Client: The target is the molybdopterin synthase sulfur carrier subunit from Planctomycetota: MIVHVRLFAAARELAGREVVEILVEEALTVGDLRALLATQVPALAPLLPHVRLAVNSSYASDATQVAAGDEVACIPPVSGG

The starting antibody Fv, numbered sequentially along each chain, is: VH: QVQLQESGPGLVKPSETLSLTCTVSGFSSSFYTDHWVRQAPGKGLEWLGVIFFEEPTYYNTPFTSRLTISVDTSKNQFSLKLSSVTAADTAVYYCARGRDDALEHWGQGTLVTVSS VL: EIVLTQSPDFQSVTPKEKVTITCRASQSILSALHWYQQKPDQSPKLLIKHASTLQSGIPSRFSGSGSGTDFTLTINSLEAEDAATYYCQQSFLDLVTFGQGTKLEIK

In silico complex, binder last:
């Protein structure tokens, strides 16, 4: 299946596109997706430990499952306020 | 079509809290950014802050101690509270929403005057 | 903080001429630069996002270019309705900033 990950801010700029497609053989966790993003889009690797991933409008832990048809977004890190 | 509408009092007394609500209709994306921007009379645009659909806000540095942005997803609304206002806070206040990093949809703006 | 400096602050222009407005960022923002038009007593309108992507419904006489620190908005064959103030805005980090604005008037 293909997982579409929407990118914002510096993540979008480093990847050079608004959406990244990750090809996977089967269902995966958000943690697995974070690792695949680092591998398949190397420009994102330094940022990925600091971003939050959201699935279907809800922030997800790395243990959260990602299924076909889910919407995924890469949300920029919280900066000091 | 997407519509944003600001609502709230047009007049606020000094030292009190400015409170506005933005109501959004016609928008269907799961991921979006909600912004507040203001413009003092005759001046440029000043970004106040953003909230990502439900989660933590980022505020422009001068406002971090006075500004709260919040959301009510069940009503498709987001709100601004700016405490301890002075005459310098008199401005037209805009809400805006975008599907990405740009502010694609804007409200009409509402003038808030801070005066005794 | 990323500061955006627009040039010029003000320009008086003749219809059908080509107009160029610049925006310079205080550090690289790659392509995270967006352009807005604001007419008197109206809310801003998004013209171009990510430096060069023209928005639906915006006339093709508008174009954007640049990356890194130097960005340009171009209006080819200016029309009277283009008299407005133009703003650039960056979204590279979590703190959004606007340029100070460029006011275009018709001669």

Consultant: Every structure and binding change discussed here is a computational prediction, not an observation.

Client: Trial 1 is H:P56L + L:A32G, with H: marking the heavy chain and L: the light. What happens?

Consultant: H:P56 rests on target Y59, while L:A32 packs against target E13 and hydrogen-bonds to it through the backbone. The pair is predicted to bind better and is carried forward. The leucine only grazes target Y59 and I75, and the glycine keeps the backbone bond. These contacts don't explain the gain.

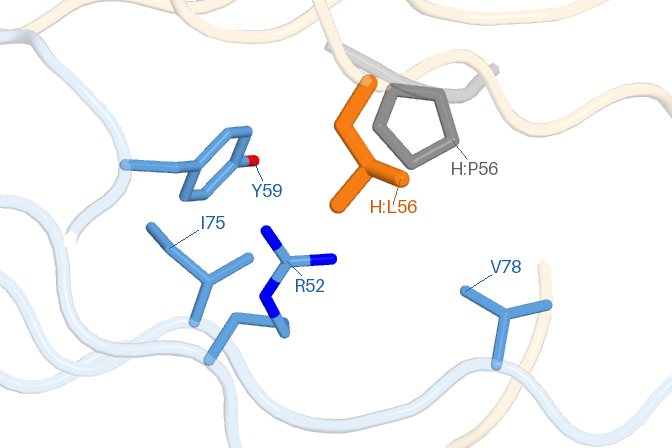
H:P56L near target R52, Y59, I75 and V78, with the old side chain gray, the new one orange and target residues blue. Here and below, any dashes link polar atoms that lie close in one sampled model; the text counts only contacts that most of the models share.

Client: What about H:E55V + L:H50E in trial 2?

Consultant: H:E55 lies against target Y59, and L:H50 touches and hydrogen-bonds to target R12. This variant is predicted to bind far worse, with no reliable placement on the target. The new glutamate might be repelled by nearby target E13, but either substitution could be responsible.

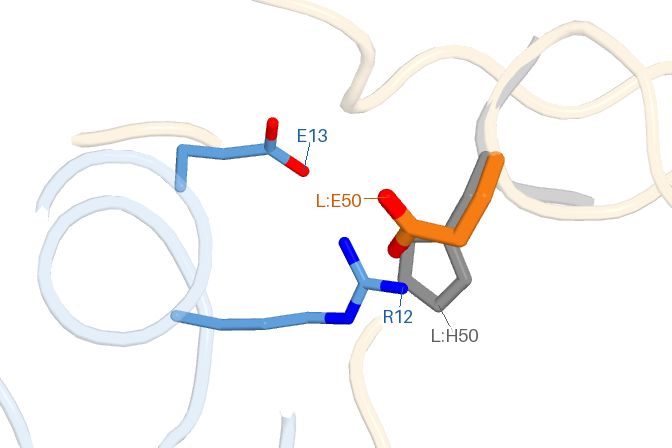
L:H50E overlaid on the earlier pose, beside target R12 and E13.

Client: Trial 3 makes L:S31I + L:L95N.

Consultant: L:S31 hydrogen-bonds to target E13 through both backbone and side chain, and L:L95 brushes target V78. Predicted binding is far worse, and the pose is uncertain. Putting a nonpolar group by a charge and a polar one by a valine may suit neither site.

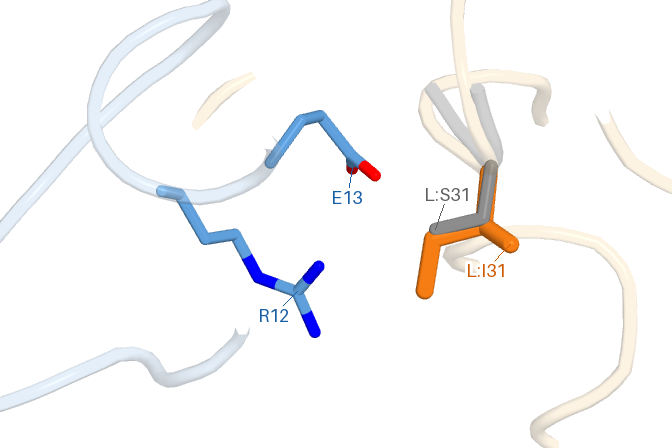
L:S31I overlaid on the earlier pose, near target R12 and E13.

Client: And trial 4, H:S30R + H:F53T + H:E55I + L:S31D?

Consultant: H:S30 hydrogen-bonds to target S57 and E71, and H:F53 covers target A54, S57, A73 and I75. H:E55 meets target Y59, and L:S31 bonds to target E13. The set is predicted to bind far worse, without a dependable pose. Losing the ring and placing an acid beside target E13 are both plausible costs.

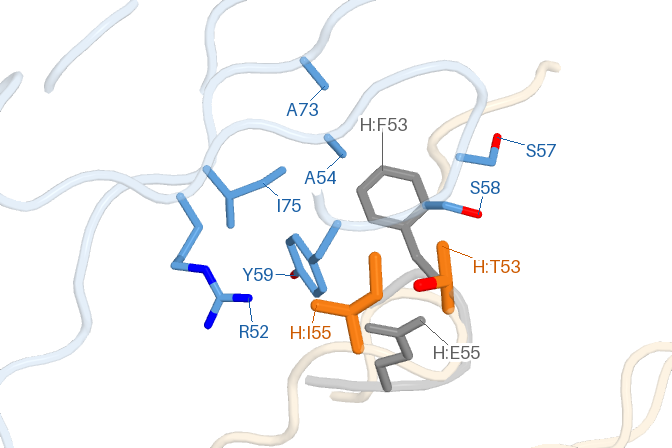
H:F53T + H:E55I overlaid on the earlier pose, with target A54, S57, Y59, A73 and I75.

Client: Trial 5 combines H:E54F + H:E55G + L:L93D + L:D94L.

Consultant: H:E54 has no lasting contact, H:E55 leans on target Y59, L:L93 grazes target A10, and L:D94 hydrogen-bonds to target S79. This design is predicted to bind far better and becomes the best design so far. H:F54 settles on target A54, S57 and I75, partly taking over from H:F53. L:L94 packs against target A9, P76 and V78, and L:L95 closes on that valine too. H:G55 makes no steady contact and L:D93 only light ones. Covering two largely nonpolar patches probably helps, though no substitution is isolated.

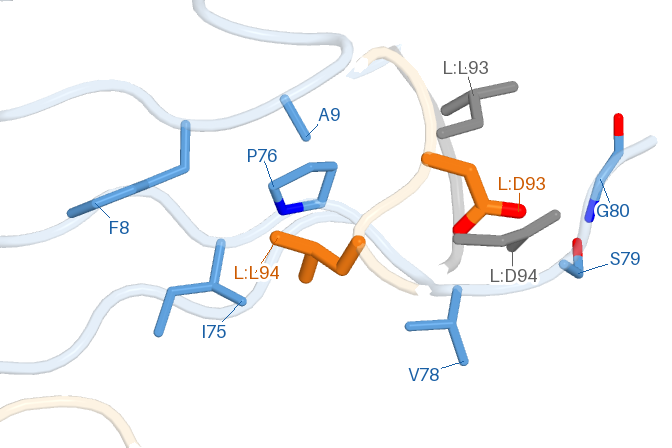
L:D94L + L:L93D near target A9, P76, V78 and S79, with the old binder overlaid on the new pose.

Client: How does trial 6, H:L56T + L:S91R, fare?

Consultant: H:L56 now sits against target I75, and L:S91 skims target A9 and A10. The pair is predicted to bind far worse. The threonine meets target Y59 instead, the arginine makes only glancing contacts, and H:R99 comes near the like-charged target R6. Lost nonpolar packing and repulsion may both contribute.

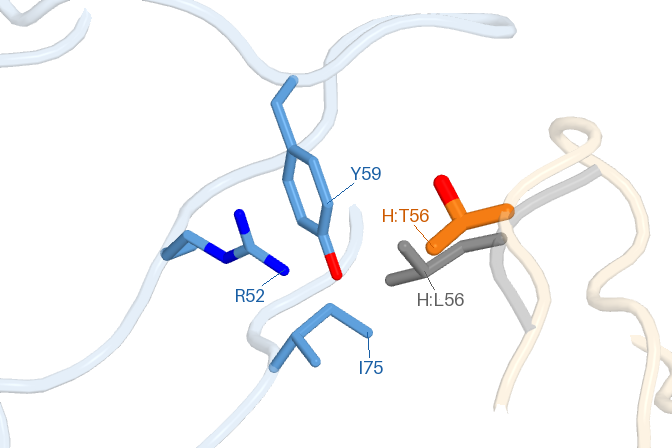
H:L56T with target R52, Y59 and I75.

Client: Trial 7 is H:S29G + L:S31R.

Consultant: H:S29 has no stable contact, while L:S31 bonds to target E13. Predicted binding is about the same, so neither substitution is kept. The arginine retains only the backbone bond, and L:H50 gains a hydrogen bond to target E13. The serine hydroxyl therefore seems dispensable.

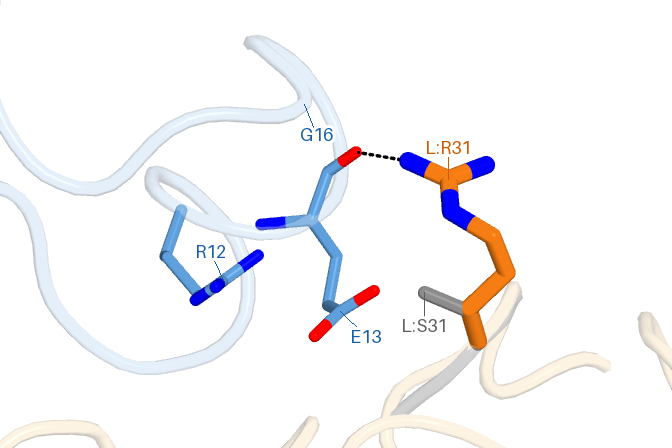
L:S31R with target R12, E13 and G16.

Client: What does L:L30Y + L:D93W do in trial 8?

Consultant: L:L30 rests on target E13 and L14, and L:D93 lightly touches target A9, V78 and S79. The variant is predicted to bind worse. The tyrosine keeps the same partners, and the tryptophan spreads over target A10, L47 and P77 through G80. However, L:L94 loses its packing on target A9 and V78, suggesting that the bulky ring disturbs its neighbor.

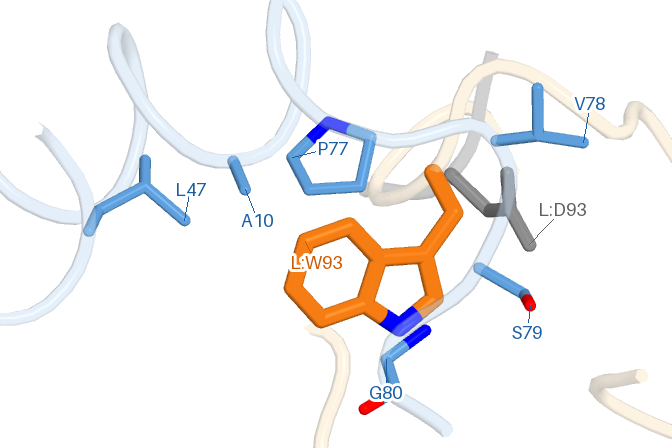
L:D93W with target A10, L47 and P77 through G80.

Client: Trial 9 tries L:G32A + L:L94G.

Consultant: The L:G32 backbone bonds to target E13, and L:L94 covers target A9, P76 and V78. Binding is predicted to be worse. The alanine touches target E13 without that bond, and the new glycine only skims target P77 and V78, probably leaving the nonpolar patch poorly covered.

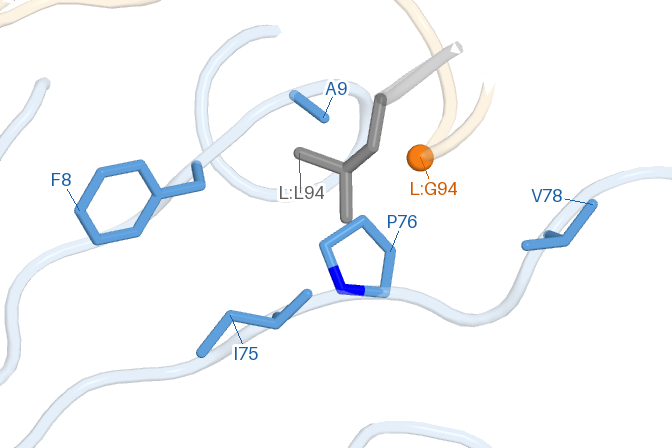
L:L94G with target F8, A9, I75, P76 and V78.

Client: And trial 10, H:L56I + H:R99D + L:G32A + L:D93L?

Consultant: H:L56 contacts target I75, H:R99 grazes target R6, L:G32 bonds to target E13, and L:D93 brushes target A9, V78 and S79. Together they are predicted to bind worse. H:D99 gains a backbone bond to target R6, H:D100 forms a salt bridge with target R12, and L:L93 meets target S79. But H:I56 shifts to target Y59, and L:S31 loses its side-chain bond to target E13, against which L:A32 now packs. The contacts single out no cause.

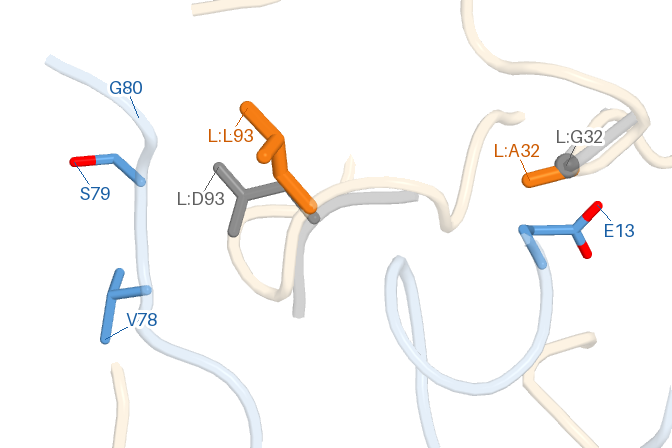
L:D93L + L:G32A with target E13, V78, S79 and G80.

Client: Trial 11 brings H:F31Y + H:F54R + L:D93N + L:L95Q.

Consultant: H:F31 lies on target R6 and E71, and H:F54 on target A54, S57 and I75. L:L95 packs against target V78, which L:D93 grazes. The design is predicted to bind far worse. The tyrosine adds hydrogen bonds to the target backbone at N56, S57 and E71, but H:R54 has no steady contact, and both new amides only brush target V78. The added bonds apparently cannot replace the nonpolar packing.

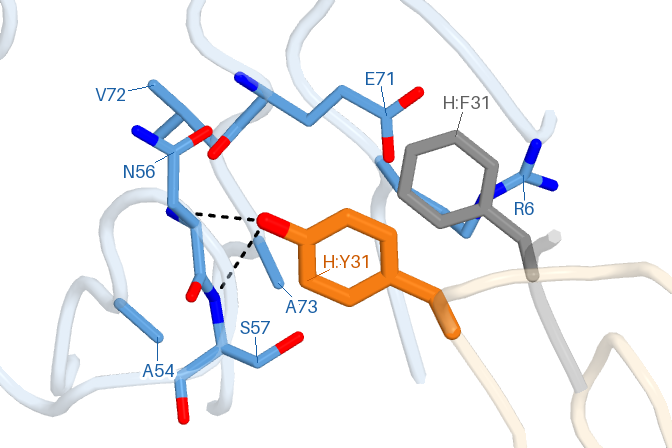
H:F31Y with target R6, N56, S57, E71, V72 and A73.

Client: What about trial 12, H:F53H + L:D93Y?

Consultant: Both old residues make slight contacts, H:F53 with target S57 and L:D93 with target A9, V78 and S79. The prediction is worse binding. The histidine grazes target E71, which H:F31 no longer packs against. The tyrosine lies on target V78 and S79, while L:L94 trades target A9 for F8. Again, a neighboring ring may displace that leucine.

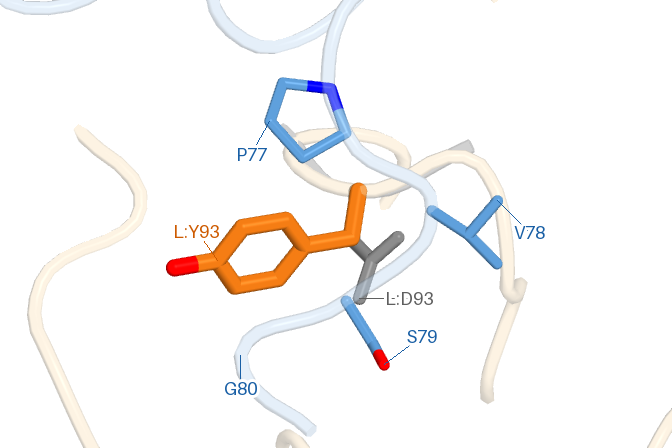
L:D93Y with target P77, V78, S79 and G80.

Client: Trial 13 is H:F31Q + H:F54Y + H:D101T + L:D93L.

Consultant: H:F31 covers target R6 and E71, and H:F54 the patch around target A54. H:D101 touches target F8 and bonds to the backbone of target A9, which L:D93 skims. This set is predicted to bind far worse, with no trustworthy pose. Several established contacts are altered at once, so the cause is unclear.

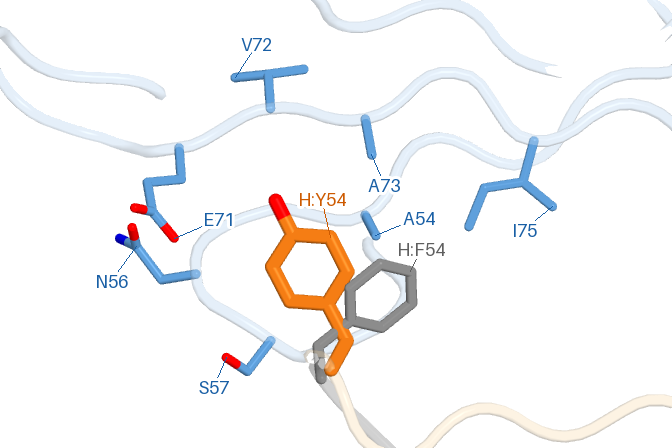
H:F54Y with target A54, N56, S57, A73 and I75.

Client: And H:F54L + L:S31I + L:F92Y + L:L95P in trial 14?

Consultant: H:F54 fills its patch around target A54, L:S31 bonds to target E13, and L:L95 meets target V78. L:F92 rests on target A10 and E13, pairing backbones with the alanine. Far worse binding is predicted, and no pose is convincing. Proline could distort the light-chain loop, but that is only one candidate.

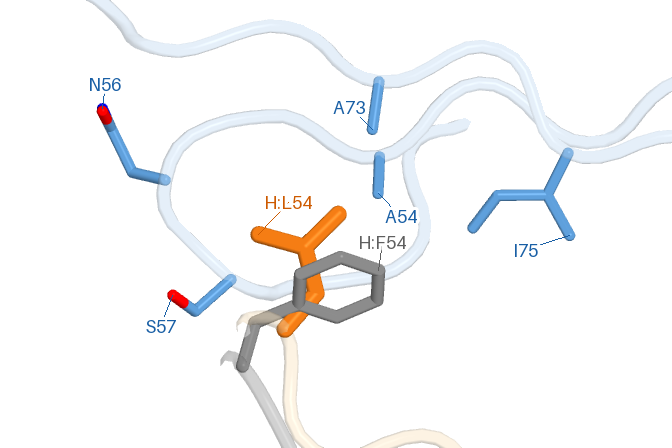
H:F54L overlaid on the earlier pose, with target A54, S57, A73 and I75.

Client: Trial 15 uses H:F54L + H:L56G + H:E104Y + L:S31I.

Consultant: H:F54 and H:L56 both contact target I75, H:E104 has no steady partner, and L:S31 bonds to target E13. The variant is predicted to bind far worse. H:L54 lies on target A54 and S57 through Y59, H:G56 and H:Y104 make no lasting contact, and L:I31 keeps the backbone bond. Uncovering target I75 is a likely cost.

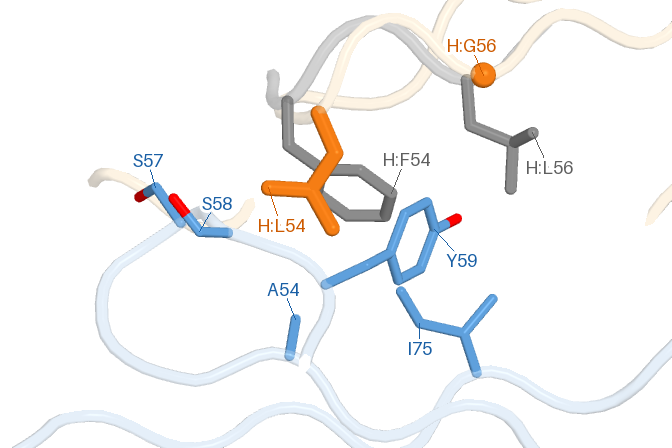
H:F54L + H:L56G near target A54, S57, S58, Y59 and I75, with the old binder overlaid on the new pose.

Client: How about trial 16, L:L30I + L:S31K + L:Q55E + L:D93N?

Consultant: L:L30 touches target E13 and L14, L:S31 bonds to that glutamate, L:Q55 has no stable contact, and L:D93 brushes target A9, V78 and S79. Predicted binding is essentially unchanged, and the best design so far stays. The isoleucine keeps the packing, the lysine keeps the backbone bond, L:E55 stays unengaged, and the asparagine bonds to the backbone of target V78. These swaps seem to preserve what matters.

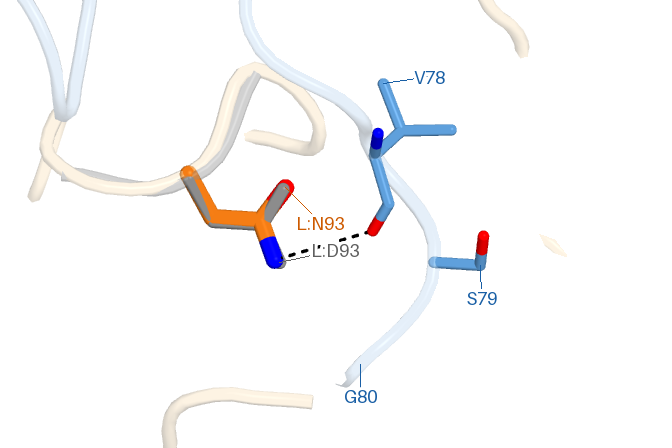
L:D93N with target V78, S79 and G80.

Client: Trial 17 makes H:F54D + L:L94D.

Consultant: H:F54 covers target A54, S57 and I75, and L:L94 covers target A9, P76 and V78. The pair is predicted to bind far worse. H:D54 turns to target S58 and a salt bridge with target R52, while L:D94 only skims its patch. Charged groups appear to be poor replacements on these nonpolar surfaces.

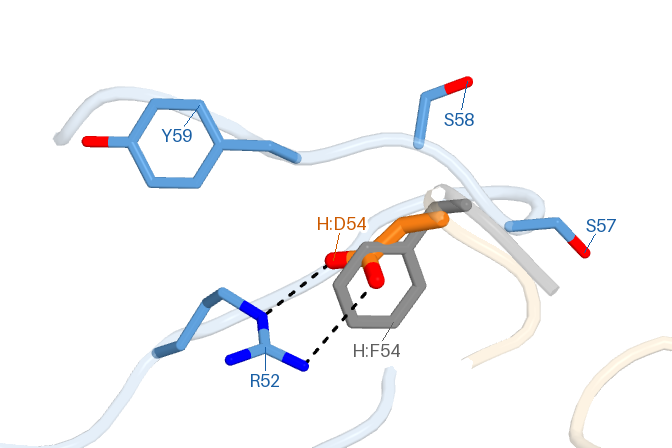
H:F54D near target R52, S57, S58 and Y59, with the old binder overlaid on the new pose.

Client: Trial 18 combines H:G98A + H:R99D + H:E104A + L:S31R.

Consultant: H:G98 and H:E104 lack steady contacts, H:R99 grazes target R6, and L:S31 bonds to target E13. This design is predicted to bind better and is carried forward. H:D100 gains a salt bridge with target R12, L:H50 bonds to target E13, and L:R31 keeps the backbone bond. Neither alanine engages the target. Removing a positive charge near target R6 may help, although H:D99 approaches the like-charged target E18. The same new bonds appear in trial 10, so they alone don't explain the gain.

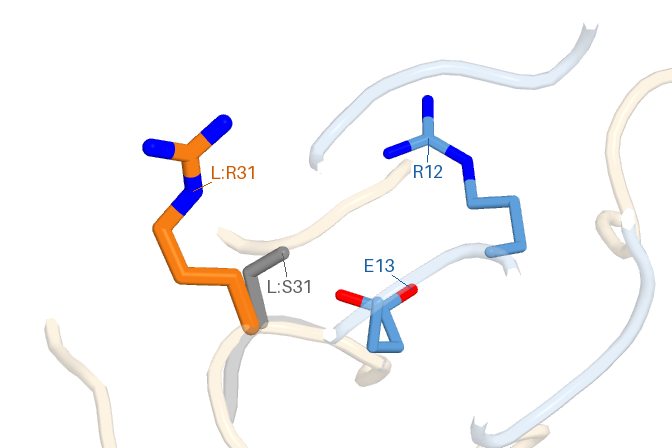
L:S31R with target R12 and E13.

Client: Where does that leave the design?

Consultant: The overall best carries the substitutions of trials 1, 5 and 18. It is predicted to bind far better than the start, with a confidently modelled interface: VH: QVQLQESGPGLVKPSETLSLTCTVSGFSSSFYTDHWVRQAPGKGLEWLGVIFFFGLTYYNTPFTSRLTISVDTSKNQFSLKLSSVTAADTAVYYCARADDDALAHWGQGTLVTVSS VL: EIVLTQSPDFQSVTPKEKVTITCRASQSILRGLHWYQQKPDQSPKLLIKHASTLQSGIPSRFSGSGSGTDFTLTINSLEAEDAATYYCQQSFDLLVTFGQGTKLEIK

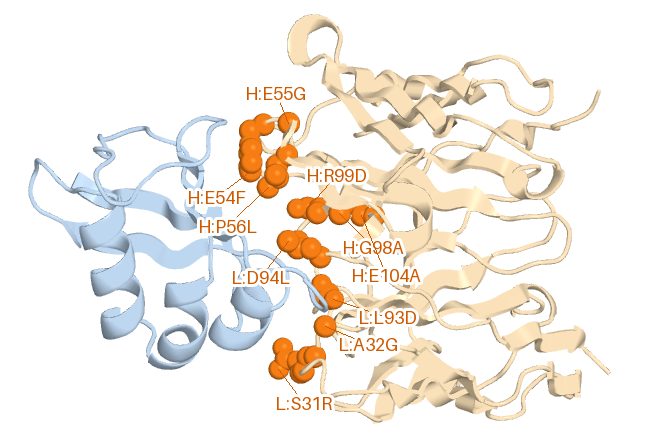
The whole final complex, with the target pale blue, the binder pale orange and side chains that differ from the start as orange spheres.

Client: What does this target want from a binder?

Consultant: The predictions favor nonpolar cover on two patches: H:F54 and H:L56 around target A54 and I75, and L:L94 and L:L95 around target A9 and V78. Aromatic rings support them, with H:F31 on target R6 and E71, H:F52 on target F8, and L:F92 on target A10.

At the charged helix, they favor H:D100 facing target R12, and L:H50 and the backbones of L:R31 and L:G32 bonding to target E13. Light-chain position 31 accepts serine, arginine or lysine, and position 93 suits a small polar residue.

Substitutions always come in groups here, so individual preferences are inferences. Still, the predictions argue against replacing H:F54, shrinking or charging L:L94, isoleucine or aspartate at light-chain position 31, and bulky residues at light-chain position 93, even when those add contacts.